Student: The target is a DUF2190 family protein from Porticoccus sp.: MSDSPVPNKSDGNVNTSPIAFQRVSEDGAITLGTRVVFLTQASTLAVTLAAPTNPDLDGQIMTIVAQTAHAHVITATDLINGDNDTLTFGGAIGDSCDIYADGGEYFTGNLTNVTVG

The starting nanobody, numbered sequentially, is: QVQLVEYGGGSVQAGGYLRLSCVASGSLDDFAYMGWYRQAPGKERELVASIARGGTTNYADSVKGRFTISRDNAKNTVYLQMNSLKPEDTAVYYCAAVGLDDDPRFYWGQGTQVTVSS

Predicted complex (target, then binder):
Amino acid sequence: MSDSPVPNKSDGNVNTSPIAFQRVSEDGAITLGTRVVFLTQASTLAVTLAAPTNPDLDGQIMTIVAQTAHAHVITATDLINGDNDTLTFGGAIGDSCDIYADGGEYFTGNLTNVTVG
Amino acid sequence: QVQLVEYGGGSVQAGGYLRLSCVASGSLDDFAYMGWYRQAPGKERELVASIARGGTTNYADSVKGRFTISRDNAKNTVYLQMNSLKPEDTAVYYCAAVGLDDDPRFYWGQGTQVTVSS
């Protein structure tokens, strides 16, 4: 019986797991390893991202989306794009960003009304 | 314990100006973020302006071009210069700060009233 030519999930793209997500409704820490984070608090959030030191996180993307119209602040001191500390949401529903974990740091992409500072 | 104390609120006629100050009990470099928020009666508290530890600023659309946030690290003070004031700017203004590292909370001042004449 010939093997199927369809690549299996082990050929460098692991995307068969259910997409892990979280809703953040109070100040605190974002759980690492989730693909999607919804910011849902009816007032401004202050949340943290710990350094992504687990090498299993390398190459993972976290998308963070505001579901409430508040200027949420995410803090990852000295970890964003080399040495930045914060992601500040502009205050509209749908404000969003992608962050890529690699080597114990975060790198940003696809910023929509989010400021790196 | 972090303490934030606001100064400079008061009453002013439309078109006027005020400068708010927020004095922190410690170094501003101990915060990732500082900002000014406001709350009018019957409304939710909203961001007015913010400044990150690295100096990047952010403003609500309703105040862009009229308000300026700044800081003086030597005085542990964050300022809000409010120009071209309108009656809809009437609110209690709060200073806020967010700590570094694993301190994911807002610290709030007691608030200072700004009233733009009606």

All structures and binding effects here are computational predictions, not measurements.

What comes of L to I at position 100 and D to E at 103, both in CDR3? L100 rests against target T77, while D103 has no steady contact.

Tutor: The design is predicted to bind far better, and both replacements are kept. I100 still meets T77 and adds a backbone hydrogen bond to it, E103 grazes target T48, and binder E44 settles against target H70. Isoleucine's branching may steady the loop, though neither replacement is tested alone.

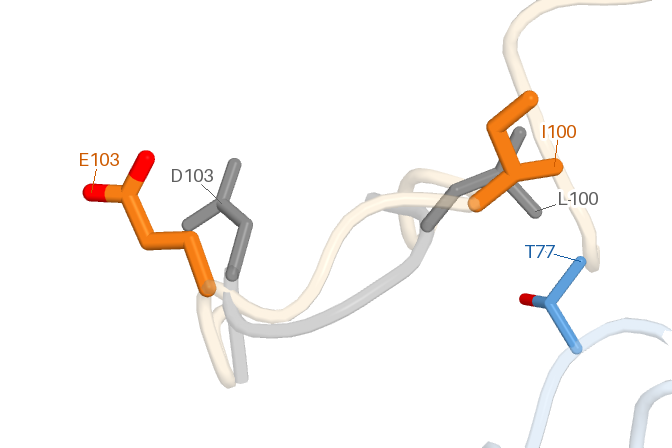
Positions 100 and 103 near target T77, with old side chains gray, new ones orange and target residues blue. In every panel, a dashed line is a polar contact in that particular model; a bond that most other predictions lack is treated as absent in the text.

Student: Next is Y to I at position 33, in CDR1, where the tyrosine lies against target V73 and T88.

Tutor: Predicted binding is far worse, with no reliable placement on the target. Isoleucine probably lacks the ring's reach and broad face.

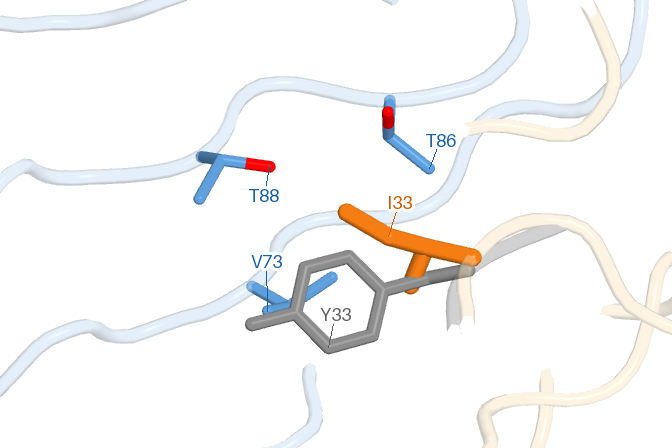
Y to I at 33, overlaid on the earlier pose, near target V73, T86 and T88.

Student: What about P to G at position 104? This CDR3 proline touches target D27, G28, V47 and T48.

Tutor: It is predicted to bind far worse, and its position becomes uncertain. Glycine removes the ring's contact surface and likely loosens the loop.

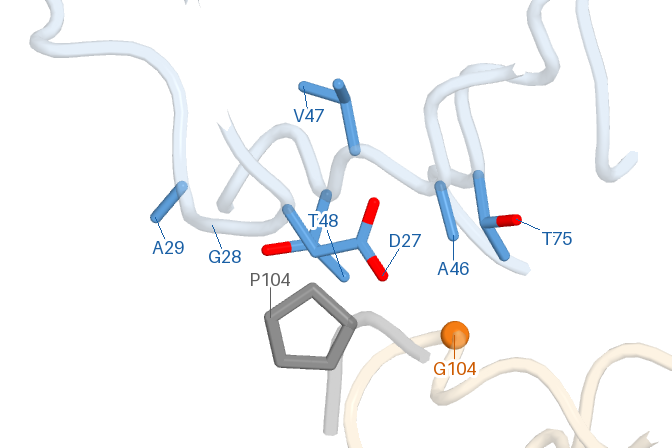
P to G at 104, overlaid on the earlier pose, near target D27, G28, V47 and T48.

Student: And P to L at position 104, against those same residues?

Tutor: Again the prediction is far worse binding, without a dependable pose. Leucine is also nonpolar, so proline's compact shape or backbone constraint seems to matter.

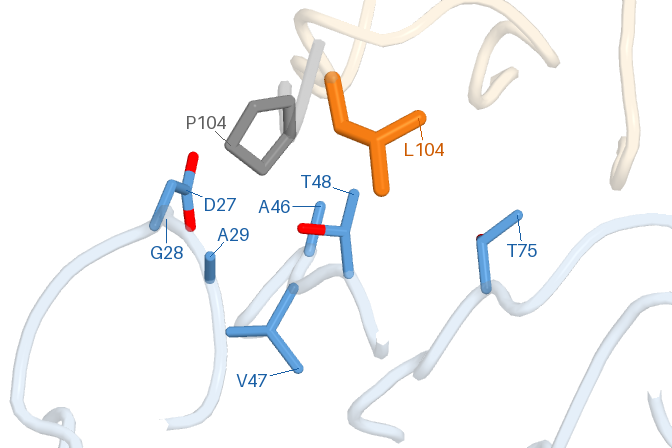
P to L at 104, near target D27, G28, V47 and T48.

Student: In CDR2, take R to H at position 53 and T to Y at 56. R53 forms salt bridges with target D78 and D85; T56 skims target T115, V116 and G117.

Tutor: This pair is predicted to bind far worse, leaving the complex ill-defined. Histidine, short and mostly neutral, probably cannot bridge the aspartates, though the bulky tyrosine could contribute.

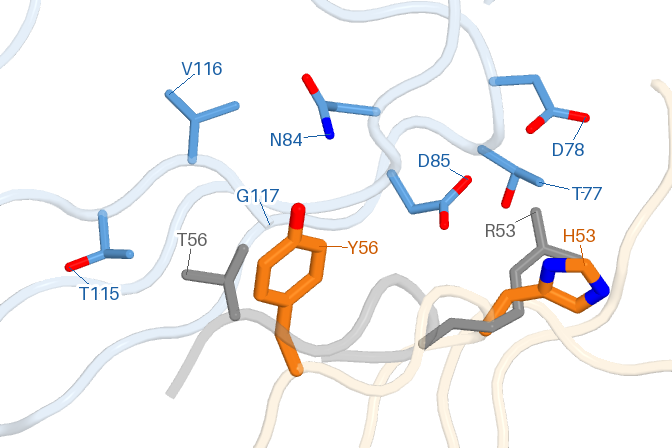
Replacements at 53 and 56, near target D78, D85 and T115 through G117.

Student: How about N to H at position 58, P to T at 104 and R to I at 105? Besides the proline's contacts, N58 brushes target T88, F89, G90 and T115, and R105 brushes target D27 and A46.

Tutor: Binding is expected to be far worse, and no clear pose emerges. Losing the proline could be enough, which leaves the other two unjudged.

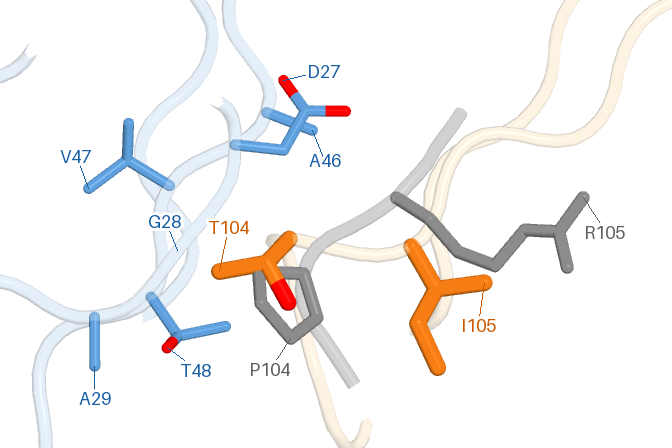
Replacements at 104 and 105, overlaid on the earlier pose, near target D27, G28 and A46 through T48.

Student: Consider M to I at position 34, D to Y at 102 and E to P at 103. M34 has no steady contact; the other two graze target T48.

Tutor: That design is predicted to bind worse. I34 and P103 hold no steady contact, and Y102 only grazes T48. Binder R53 sits closer against target D85, but I100 loses its hydrogen bond to target T77, perhaps because CDR3 changes shape.

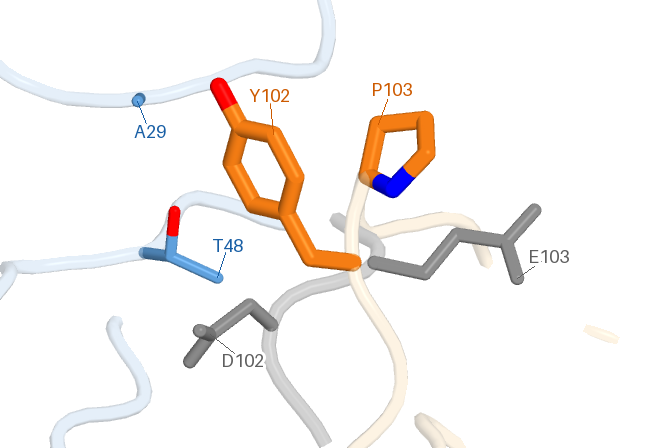
Replacements at 102 and 103, near target A29 and T48.

Student: What does R to K at position 53 do, where arginine pairs with target D78 and D85?

Tutor: Despite keeping the charge, it is predicted to bind far worse, with no trustworthy pose. Arginine's broad, forked tip can probably span both aspartates in a way lysine's single amine cannot.

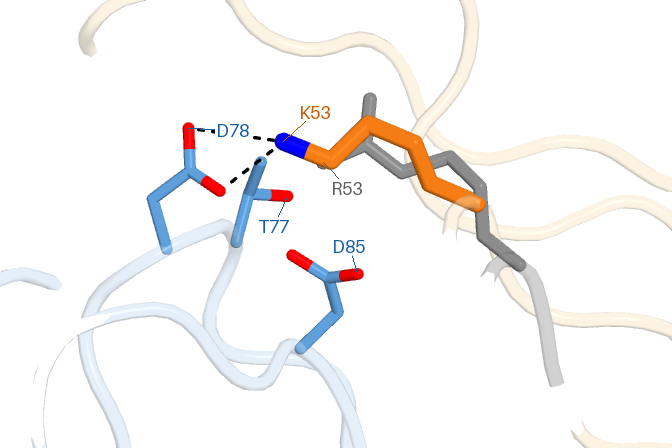
R to K at 53, near target T77, D78 and D85.

Student: And R to A at position 53 with D to P at 102, at those salt bridges and the light contact with target T48?

Tutor: Far worse binding is predicted, and the placement is unresolved. Alanine cannot form salt bridges, a likely cause, although the proline may also distort CDR3.

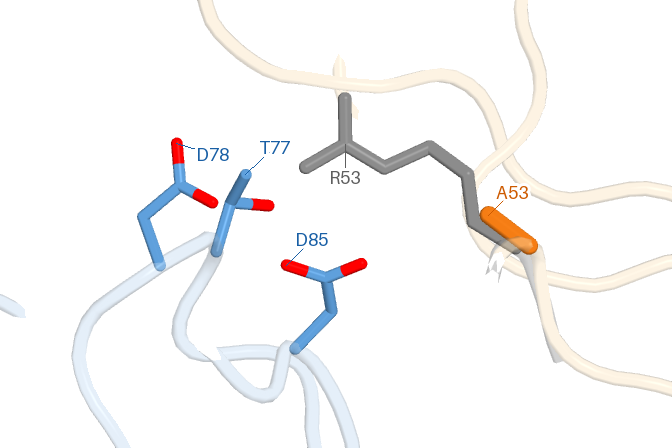
R to A at 53, overlaid on the earlier pose, near target T77, D78 and D85.

Student: What about G to R at position 54? This CDR2 glycine has no steady target contact.

Tutor: It is predicted to bind better and becomes the best design so far. R54 forms a salt bridge with target D78, lies against target D83 and hydrogen-bonds to its backbone. This acidic patch apparently has room for a second positive charge.

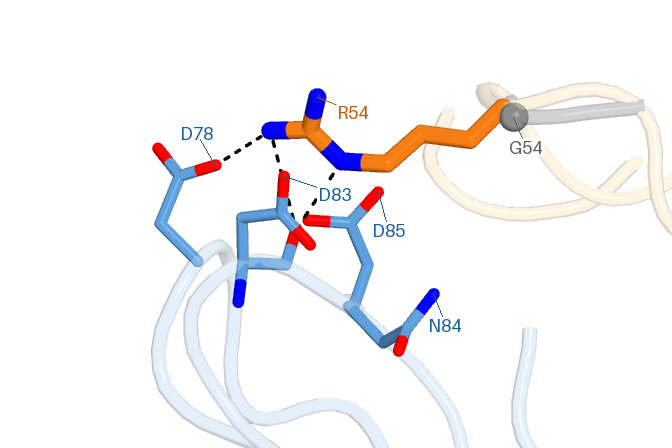
G to R at 54, near target D78, D83, N84 and D85.

Student: Now S to T at position 50, A to T at 52 and F to L at 106. S50 grazes target T88, A52 meets target G117, and F106 covers target T44, L45, A46 and V73.

Tutor: Together they are predicted to bind far worse. The threonines keep the old contacts, but L106 reaches only T44 and A46. Reduced coverage is a plausible cause, though it is not isolated.

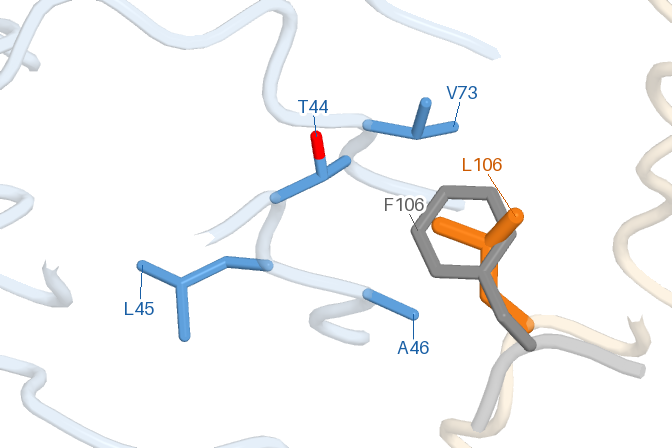
F to L at 106, near target T44, L45, A46 and V73.

Student: What of D to S at position 30, M to I at 34 and D to L at 102? Only D102 contacts the target, lightly, at T48.

Tutor: Predicted binding is better, so all three join the best design so far. L102 nestles against target T48 and A50, while S30 and I34 make no steady contact. Binder E44 and P104 lose close contact with target H70 and V47, respectively. Leucine plausibly suits these methyl-bearing neighbors better than a charge does, but the credit may be shared.

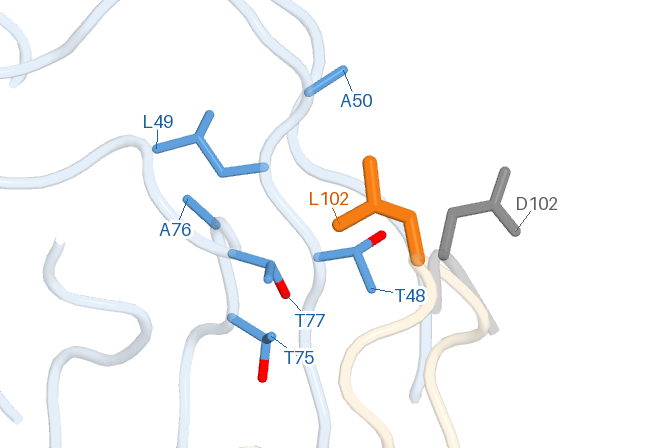
D to L at 102, near target T48, A50 and T77.

Student: Then E to P at position 103, which skims target T48, and F to Y at 106, on the target's T44, L45, A46 and V73 patch?

Tutor: The design is predicted to bind far worse, with an uncertain pose. The added hydroxyl may suit that largely nonpolar patch poorly, or proline may bend the loop unfavorably.

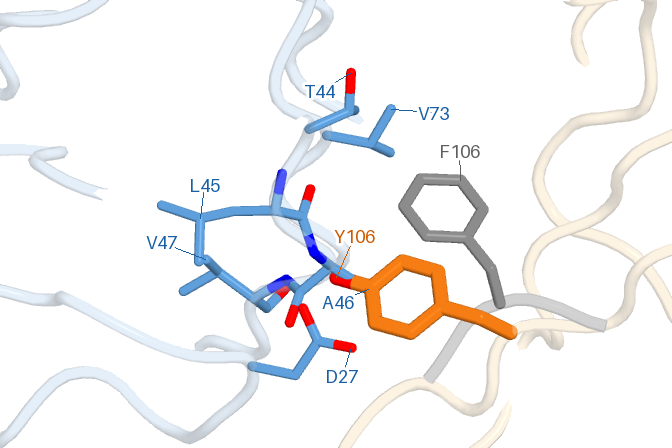
F to Y at 106, overlaid on the earlier pose, near target T44 through A46 and V73.

Student: How do A to V at position 52, beside target G117, and F to K at 106, on that same patch, fare?

Tutor: They are predicted to bind far worse, and no convincing complex forms. Lysine likely puts a charge where a nonpolar ring fits, and valine might crowd G117.

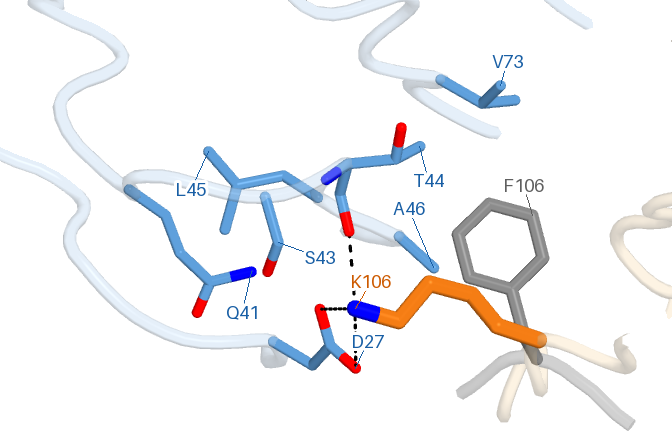
F to K at 106, near target T44 through A46 and V73.

Student: Take L to P at position 102, P to G at 104 and F to L at 106. The old residues collectively touch target D27, G28, T44 through A46, T48, A50 and V73.

Tutor: Binding comes out far worse in the prediction, without a reliable pose. Three CDR3 contact residues change at once, and glycine at 104 was already damaging alone.

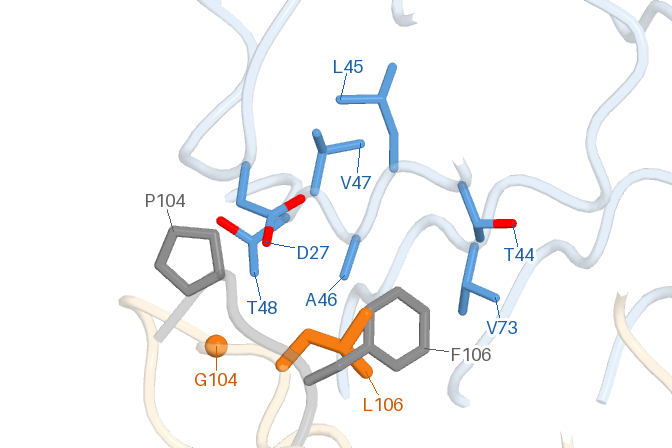
Replacements at 104 and 106, near target D27, T44 through T48 and V73.

Student: What about reverting R to G at position 54 and I to L at 100? R54 now has salt bridges with target D78 and D83, and I100 hydrogen-bonds to target T77.

Tutor: This is predicted to bind far worse, with its placement in doubt. Glycine forfeits the salt bridges, and leucine may not support the backbone hydrogen bond.

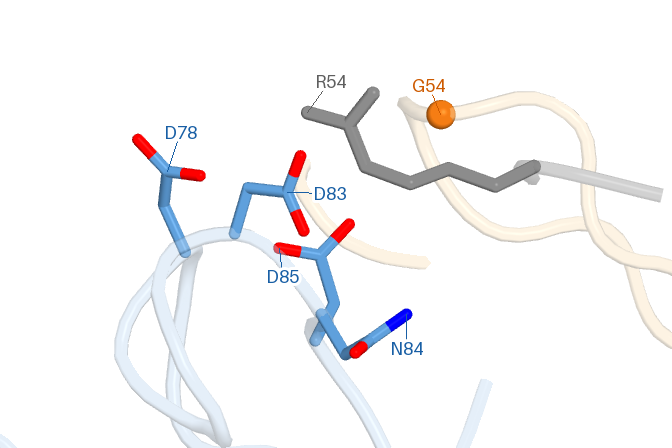
R to G at 54, near target D78 and D83 through D85.

Student: And I to M at position 34, R to G at 54 and L to D at 102? I34 has no steady contact, R54 engages target D78 and D83, and L102 meets target T48 and A50.

Tutor: It is predicted to bind worse. M34 and G54 make no steady contact and D102 merely brushes T48, although binder P104 regains target V47. The lost salt bridges and nonpolar contact probably outweigh that gain.

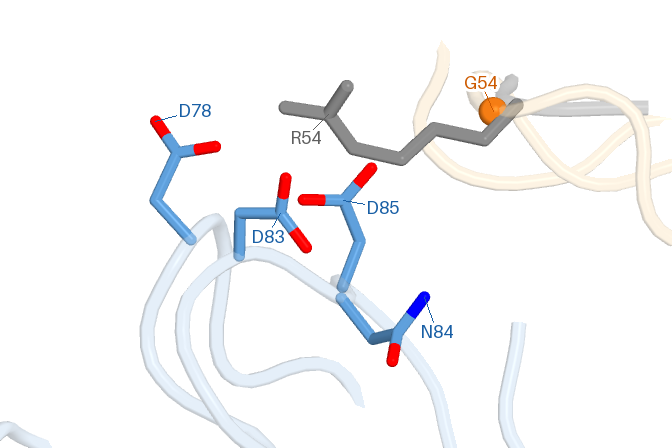
R to G at 54, shown with target D78, D83, N84 and D85.

Student: Which design is best overall?

Tutor: The one carrying S30, I34, R54, I100, L102 and E103. It has a confidently modelled interface and is predicted to bind far better than the start: QVQLVEYGGGSVQAGGYLRLSCVASGSLDSFAYIGWYRQAPGKERELVASIARRGTTNYADSVKGRFTISRDNAKNTVYLQMNSLKPEDTAVYYCAAVGIDLEPRFYWGQGTQVTVSS

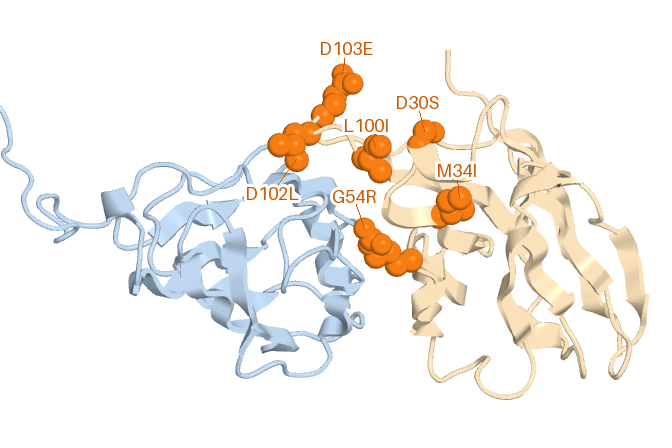
The final complex, with target pale blue, binder pale orange and changed side chains as orange spheres.

Student: So what does this target want from a binder?

Tutor: The predictions favor arginines at binder positions 53 and 54, facing target D78, D83 and D85. They also favor tyrosine at 33 against target V73, and proline at 104 against target D27, G28 and T48.

With less certainty, since these changed only in combinations, they favor isoleucine at 100 by target T77, leucine at 102 by target T48 and A50, and phenylalanine at 106 across target T44 through A46 and V73.

Avoid trading away Y33, R53, P104 or F106, even for similar side chains, and be wary of prolines at 102 or 103.